# Substitutions in an antibody Fv against a DUF3194 domain-containing protein

Target, a DUF3194 domain-containing protein from Candidatus Verstraetearchaeota: MVIEVKALPLELVKEACEVGESAARKYVTSKVNERLINSLDIQVKYEEEEVLFSVDVFIDLSPLSGVDPERLADEAADAALSAIDKIVRGK

Starting Fv, numbered sequentially along each chain: VH: QVQLQQPGAELVKPGASVKMSCKASGYPIDFYDITWVKQRPGQGLEWIGDIFPLLGTTNYNEKFKSKATLTVDTSSSTAYMQLRSLTSEDSAVYYCAREGYYRFPNGYALDYWGQGTSVTVSS VL: DIVLTQSPVSLAVSLGQRATISCRASESVIYGGNSYMYWYQQKPGQAPKLLIYRASNLASGIPARFSGSGSRTDFTLTIHPVEADDVATYYCQQNVNYIATFGGGTKLEIK

The two are predicted to dock like this:
Amino acid sequence: MVIEVKALPLELVKEACEVGESAARKYVTSKVNERLINSLDIQVKYEEEEVLFSVDVFIDLSPLSGVDPERLADEAADAALSAIDKIVRGK
Amino acid sequence: QVQLQQPGAELVKPGASVKMSCKASGYPIDFYDITWVKQRPGQGLEWIGDIFPLLGTTNYNEKFKSKATLTVDTSSSTAYMQLRSLTSEDSAVYYCAREGYYRFPNGYALDYWGQGTSVTVSS
Amino acid sequence: DIVLTQSPVSLAVSLGQRATISCRASESVIYGGNSYMYWYQQKPGQAPKLLIYRASNLASGIPARFSGSGSRTDFTLTIHPVEADDVATYYCQQNVNYIATFGGGTKLEIK
Repeated sequence: MVIEVKALPLELVKEACEVGESAARKYVTSKVNERLINSLDIQVKYEEEEVLFSVDVFIDLSPLSGVDPERLADEAADAALSAIDKIVRGK
Repeated sequence: QVQLQQPGAELVKPGASVKMSCKASGYPIDFYDITWVKQRPGQGLEWIGDIFPLLGTTNYNEKFKSKATLTVDTSSSTAYMQLRSLTSEDSAVYYCAREGYYRFPNGYALDYWGQGTSVTVSS
Repeated sequence: DIVLTQSPVSLAVSLGQRATISCRASESVIYGGNSYMYWYQQKPGQAPKLLIYRASNLASGIPARFSGSGSRTDFTLTIHPVEADDVATYYCQQNVNYIATFGGGTKLEIK
């Protein structure tokens, strides 16, 4: 998942990436008990030449969670992109 | 099922303050802006501002910066708007609405609205 | 702030005909390849209801006779065919630069 943004100062990019990762992680733990999460890898990247952020979320869940990990990953990535957008659009 | 619950009416005196609530249910409130909108009788919609609960960050319409304060209590899933120094110009219906996030749902649209709180400022 | 000018202020349309409502923005509402333009319907005594998001996407549960089009600064809501249930006021809204604004509204009546 990606969001296109205007050219940004480096410090803002770093803040946006940190906030994006935190938002994705918090979203996942709001939906699934942490004990049922076998692994969670959140990659937030700023592509300087395209001037966009990308978020990839990789989740391995216990079958006992009852949650579709691909849908949860998509929702978490969208939560991250939304938080990044709030930072970079002046929120 | 997503819901935003607002009190129906507030009767207040000029010069006083009012703090109205918007109780969210059916979704994880941290990740969605709550937007506040004013509508005077027979008039259009005016954006007051919004608050992003996850970060506690706010944006205000410059017209309302000295009038309104937006807060959220994530533990009770409730957003608040306080209006101060009330005058007859503040008599209106005030809506809260949820802003969806980027792709889900509905791309930053105000996709769910409360029923509105009718504020009447009278002596 | 981006000013949204709706026209006409009101219109009357016969049942089954086409209603066209215009919204013009004082600045482009495009950011990152997306148009941050939205349309809402409001009936008397009710909260607004989302019709169209990002200029041209139909919101869930909204009939296909509603459509949105336009780009940059010029946007259109089209209702075809108009039904009695469409009597309402319609608002455009933008949020491209974190400061949202609404158009002044367009009242649709059946003639």

All structures and effects on binding described here were predicted computationally rather than measured.

## Heavy L54D/light Y98Q

Heavy L54 lay against target A23 and K26, and light Y98 against target R89 and G90. Against the parent sequence, this candidate likely tied on binding and was set aside. Heavy D54 formed a salt bridge with target K26 while heavy D30 lost its own, suggesting an exchange of partners without net gain. Light Q98 touched target K86 and R89.

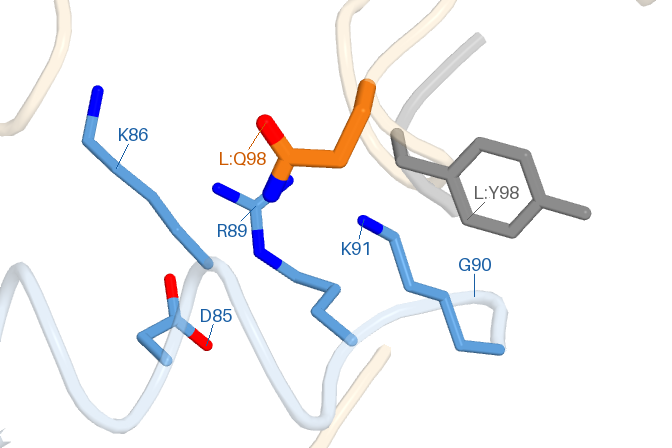
Light Y98Q near target K86, R89 and G90, with the old side chain gray, the new one orange and target residues blue. The close-ups each come from a single predicted structure, whose polar contacts are dashed; only those that persist from model to model count as bonds in the text.

## Heavy T57L/R103H

Heavy T57 had no stable contact, whereas heavy R103 touched target M1 and hydrogen-bonded with V2 and D78. Predicted binding proved far superior, and this candidate became the parent sequence. Heavy L57 reached target K91, heavy H103 only grazed D78, and light Y98 gained contacts with D85 and K86. Leucine may have added useful nonpolar surface, but neither substitution was tested alone.

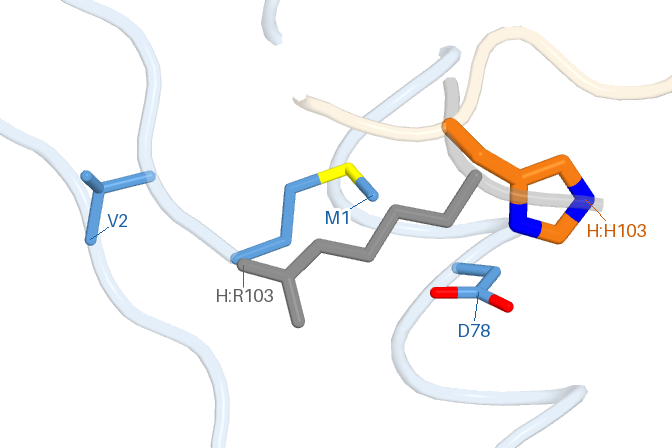
Heavy R103H beside target M1, V2 and D78.

## Heavy Y32F/E99A

Neither heavy Y32 nor E99 steadily touched the target in the parent sequence. For predicted binding, the pair was detrimental. The replacements made no contact either, but the pose shifted and heavy F31 left target A23 and K26. The original residues may have supported the loops indirectly.

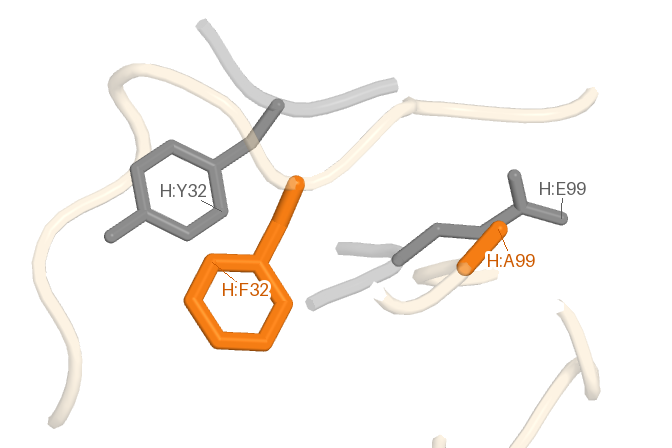
Heavy Y32F/E99A, with no target residue close enough to be drawn.

## Heavy D30P/F31Y

Heavy D30 formed a salt bridge with target K26, and heavy F31 rested on A23, K26 and Y27. The candidate likely lost to the parent sequence on binding by a wide margin. Heavy P30 made no contact, while heavy Y31 touched target A79 and hydrogen-bonded to the Y27 backbone. That bond apparently could not offset the lost charge pair and altered packing.

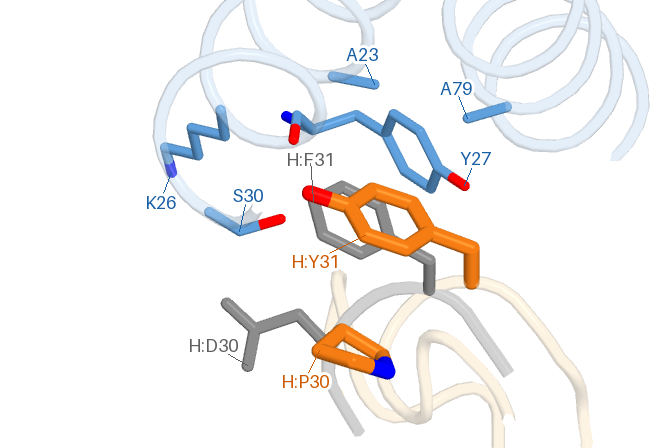
Heavy D30P/F31Y near target A23, K26, Y27 and A79.

## Heavy D33T/I34M/light G32A

Heavy D33 formed salt bridges with target K86 and K91; heavy I34 and light G32 had no steady partners. Modelled binding was superior, making this the new parent sequence. Heavy T33 hydrogen-bonded to target K86, which regained a salt bridge with heavy E99, while heavy M34 remained out of contact. Light A32 settled against target E4 and V5. Its added methyl group and the rearrangement around the lysine were both plausible contributors.

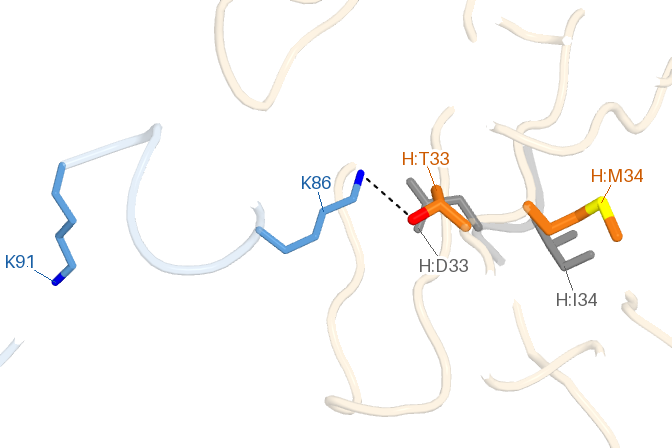
Heavy D33T/I34M near target K86 and K91.

## Heavy Y102H/light I30L/G33T

Heavy Y102 touched target I3, while light I30 and G33 had no lasting contacts. These substitutions were predicted to be detrimental to binding. Heavy H102 moved to target L81 and S82, light L30 met E4, and light T33 skimmed M1 and I3. Heavy H103 and F104 both lost target M1, so a disturbed CDR-H3 may have outweighed the additions.

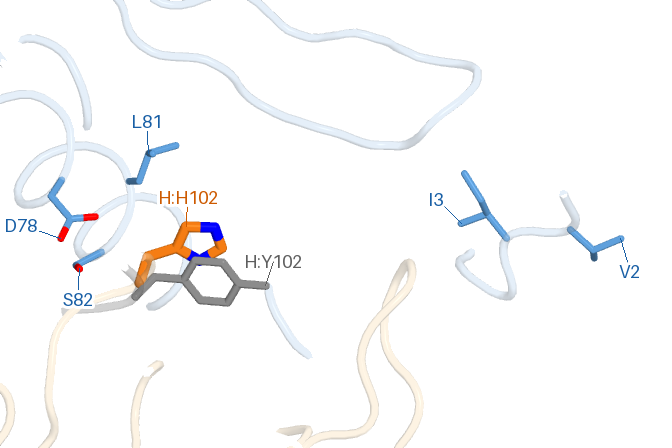
Heavy Y102H among target I3, L81 and S82.

## Heavy F31V/Y32V/L55Y

Heavy F31 covered target K26, Y27 and S30, heavy Y32 brushed Y27, and heavy L55 touched V19. Against the parent sequence, the candidate likely lost heavily on binding. Heavy V31 reached only target A23 and heavy V32 reached nothing, although heavy Y55 touched V19 and I87. Valine was probably too small to replace the phenyl ring along this helix.

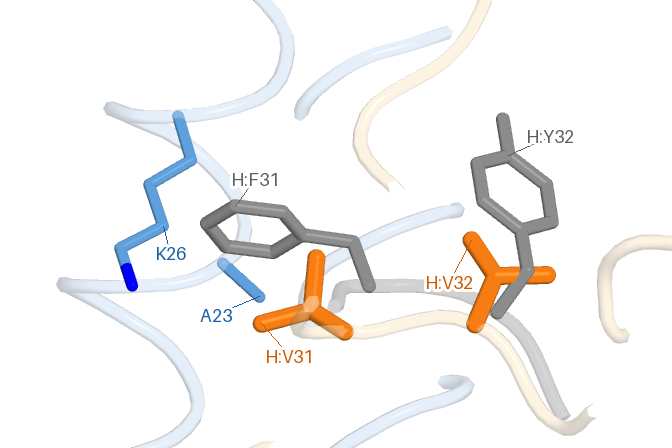
Heavy F31V/Y32V near target A23 and K26, with the old binder laid onto the new pose.

## Heavy Y101V/Y102W

Heavy Y101 spanned target D78, A79 and S82, and heavy Y102 met I3. Computed binding was indistinguishable from that of the parent sequence, which was retained. Heavy V101 kept only target D78, which heavy W102 scarcely touched. Either these tyrosines were dispensable, or new contacts by heavy L55 and light Y98 compensated.

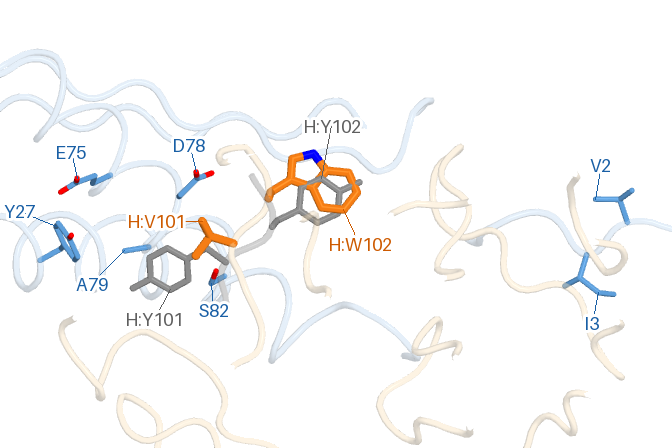
Heavy Y101V/Y102W near target I3, D78, A79 and S82.

## Heavy F31M/light Y98E

Heavy F31 lay along target K26, Y27 and S30, while light Y98 touched K86 and hydrogen-bonded to its backbone. The effect on predicted binding was detrimental. Heavy M31 kept target Y27 but turned toward D78 and A79. Light E98 only grazed target R89 and K91, suggesting that opposite charge alone could not replace a well-seated ring.

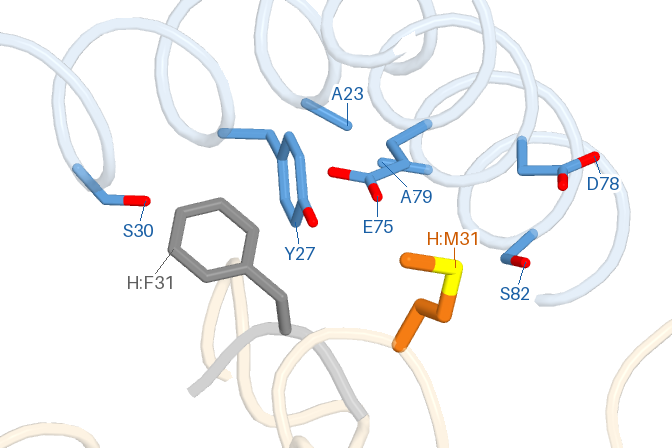
Heavy F31M among target Y27, S30, D78 and A79.

## Heavy Y102G/F104K/light S35N

Heavy Y102 contacted target I3, heavy F104 lay on M1 and D78, and light S35 had no stable partner. The candidate likely tied on binding, leaving the parent sequence unchanged. Heavy G102 made only glancing contacts and light N35 none, but heavy K104 formed a salt bridge with target D78, perhaps offsetting the lost aromatic packing.

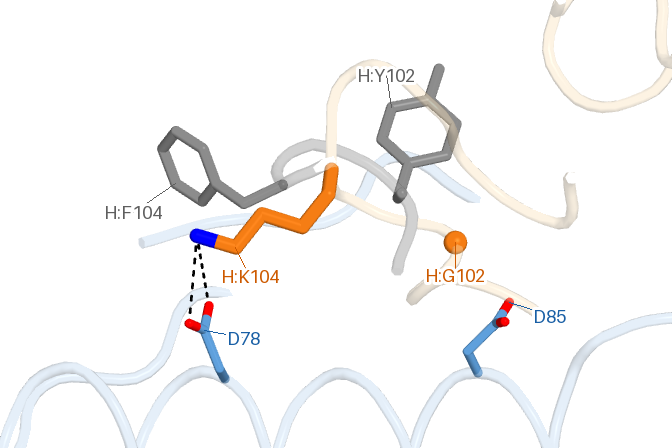
Heavy Y102G/F104K near target D78 and D85, with the old binder laid onto the new pose.

## Heavy F31L/Y32D

Heavy F31 rested on target K26, Y27 and S30, with heavy Y32 at the edge of Y27. Set against the parent sequence, the candidate was far inferior in predicted binding. Heavy L31 touched target Y27 and A79, and heavy D32 made no contact. Hydrophobicity at heavy position 31 seemed insufficient, though the neighboring aspartate may have shared the blame.

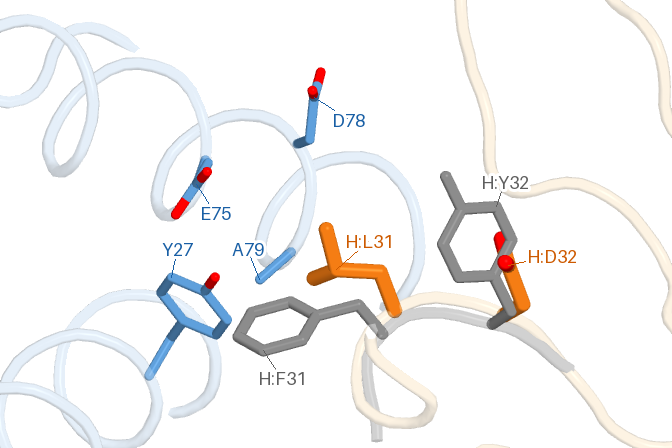
Heavy F31L/Y32D near target Y27 and A79, with the old binder laid onto the new pose.

## Heavy F31W/Y102M/light Y98W

Heavy F31 contacted target K26, Y27 and S30, heavy Y102 met I3, and light Y98 engaged K86. The combination was computed to be detrimental to binding. Each replacement kept those partners, but light W98 lacked the hydrogen bond to the target K86 backbone, and light N95 lost its bond to R89. The bulkier rings may have disturbed these polar contacts.

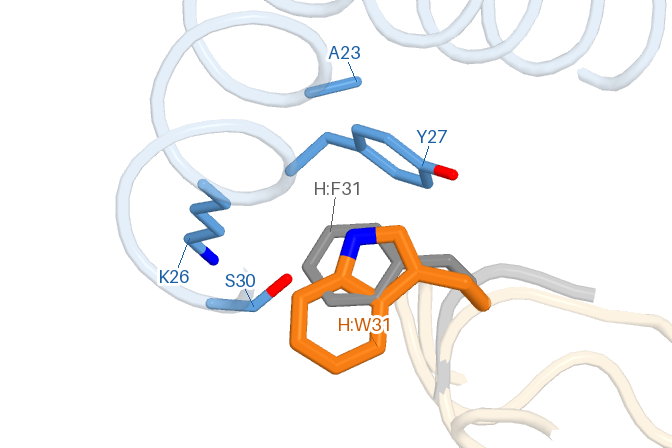
Heavy F31W against target K26, Y27 and S30.

## Heavy H103K/F104K/light V96L

Heavy H103 and F104 both touched target M1 and hydrogen-bonded to D78, while light V96 brushed R89. This candidate likely lost badly to the parent sequence on binding. Heavy K104 paired with target D78 and light L96 engaged R89 and G90, but heavy K103 made only faint contact. Because heavy F104K had appeared in a tie, losing the histidine was the likelier cause, although it was not isolated.

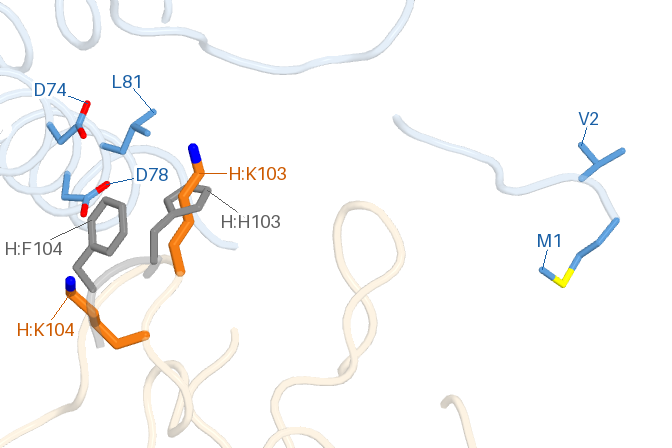
Heavy H103K/F104K near target M1, D78 and L81.

## Heavy E99S/Y102L/Y108D

Heavy E99 formed a salt bridge with target K86, heavy Y102 touched I3, and heavy Y108 covered S82 and D85. Modelled binding was far inferior. The pose shifted, leaving heavy S99 and L102 without stable contacts. Heavy D108 paired with target R89 but sat close to D85, so repulsion between acids probably compounded the lost salt bridge.

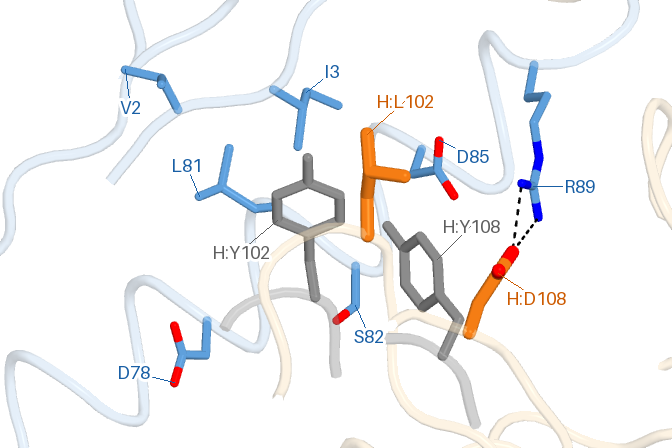
Heavy Y102L/Y108D near target I3, S82, D85 and R89.

## Heavy T33E/light Y31E/Y36M

Heavy T33 hydrogen-bonded to target K86. Light Y31 lay against target V5, K6 and R89, bonding to the K6 backbone, and light Y36 also touched R89. For predicted binding, the substitutions were strongly detrimental. Heavy E33 and light E31 formed salt bridges with target K86 and R89, respectively, while light M36 lost contact. Exposed charge pairs seemed a poor exchange for broad tyrosine packing.

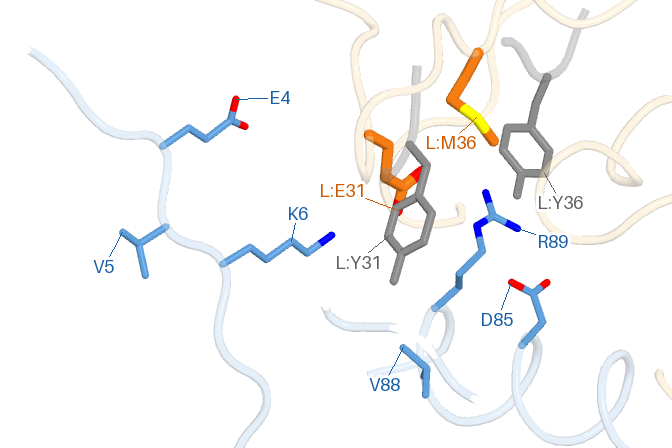
Light Y31E/Y36M near target V5, K6 and R89.

## Heavy F31L/T33Y/Y101A

Heavy F31 touched target K26, Y27 and S30, heavy T33 bonded to K86, and heavy Y101 spanned D78, A79 and S82. The candidate likely fell far behind the parent sequence on binding. Heavy L31 met target A23, K26 and Y27, heavy Y33 touched K86 without a hydrogen bond, and heavy A101 scarcely reached the target. Smaller side chains at heavy 31 and 101 may have left the helices poorly covered.

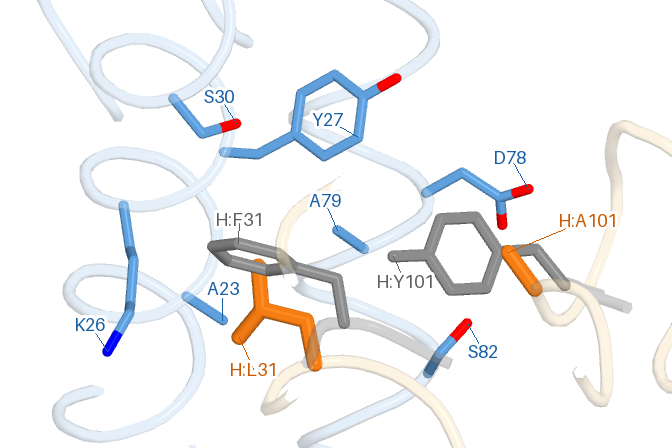
Heavy F31L/Y101A near target K26, Y27, D78 and S82.

## Heavy Y102L/Y108D/light A32Y

Heavy Y102 met target I3, heavy Y108 covered S82 and D85, and light A32 touched E4 and V5. Predicted binding was inferior to that of the parent sequence. Heavy L102 lay against target L81, S82 and D85, heavy D108 paired with R89, and light Y32 extended to K6. The loss was milder than when heavy Y102L/Y108D accompanied E99S, suggesting that retaining heavy E99, adding light Y32, or both softened it.

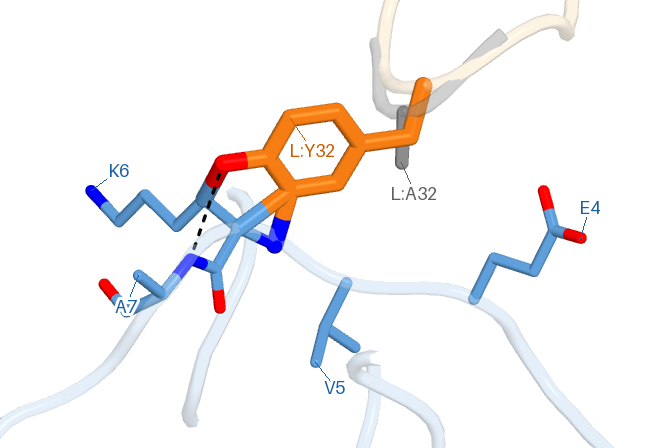
Light A32Y beside target E4, V5 and K6.

## Heavy F104R/light N95D

Heavy F104 touched target M1 and D78, with a backbone hydrogen bond to the latter; light N95 bonded through its backbone to target R89. The pair was neutral for predicted binding and was not kept. Both backbone bonds survived, which probably explained the tolerance for different side chains.

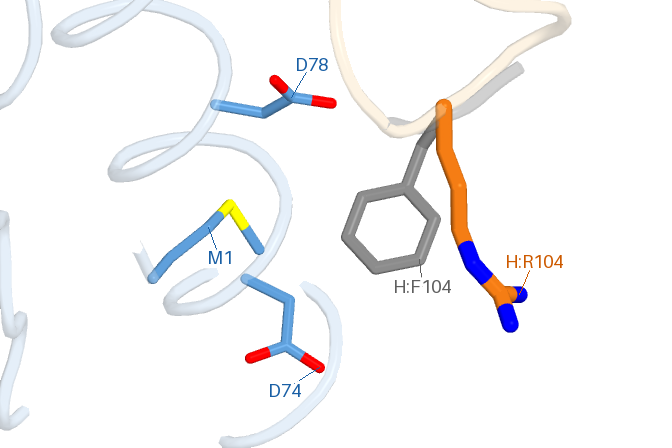
Heavy F104R near target M1 and D78.

## The final design and the target's preferences

The best design combined heavy D33T/I34M/T57L/R103H with light G32A. Its predicted binding was far better than that of the starting Fv, and its interface was modelled with confidence.

Final sequence: VH: QVQLQQPGAELVKPGASVKMSCKASGYPIDFYTMTWVKQRPGQGLEWIGDIFPLLGLTNYNEKFKSKATLTVDTSSSTAYMQLRSLTSEDSAVYYCAREGYYHFPNGYALDYWGQGTSVTVSS VL: DIVLTQSPVSLAVSLGQRATISCRASESVIYAGNSYMYWYQQKPGQAPKLLIYRASNLASGIPARFSGSGSRTDFTLTIHPVEADDVATYYCQQNVNYIATFGGGTKLEIK

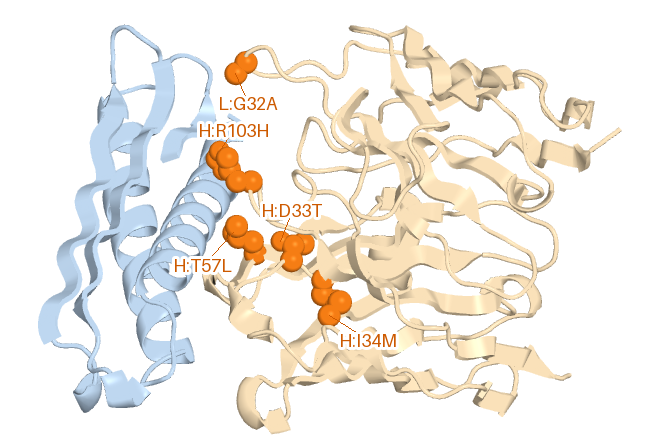
The final complex, with the target pale blue, the binder pale orange and side chains differing from the start as orange spheres.

The predictions favored aromatic packing supported by well-placed polar contacts, although substitutions were always tested in groups. Phenylalanine at heavy 31 suited target K26, Y27 and S30, and every candidate replacing it fared worse. Target K86 was best served by a small hydrogen-bonding threonine at heavy 33 and glutamate at heavy 99, with heavy F52 and L57 alongside. Histidine at heavy 103 suited target M1 and D78, as tyrosine at heavy 108 suited S82 and D85. On the light chain, the predictions favored tyrosines at 31 and 36 against target R89, and alanine at 32 beside E4 and V5.

Heavy 102 and 104 tolerated some very different side chains, including basic ones at 104. The predictions disfavored removing heavy E99, placing an acid near target D85, and trading the tyrosines around target R89 for salt bridges.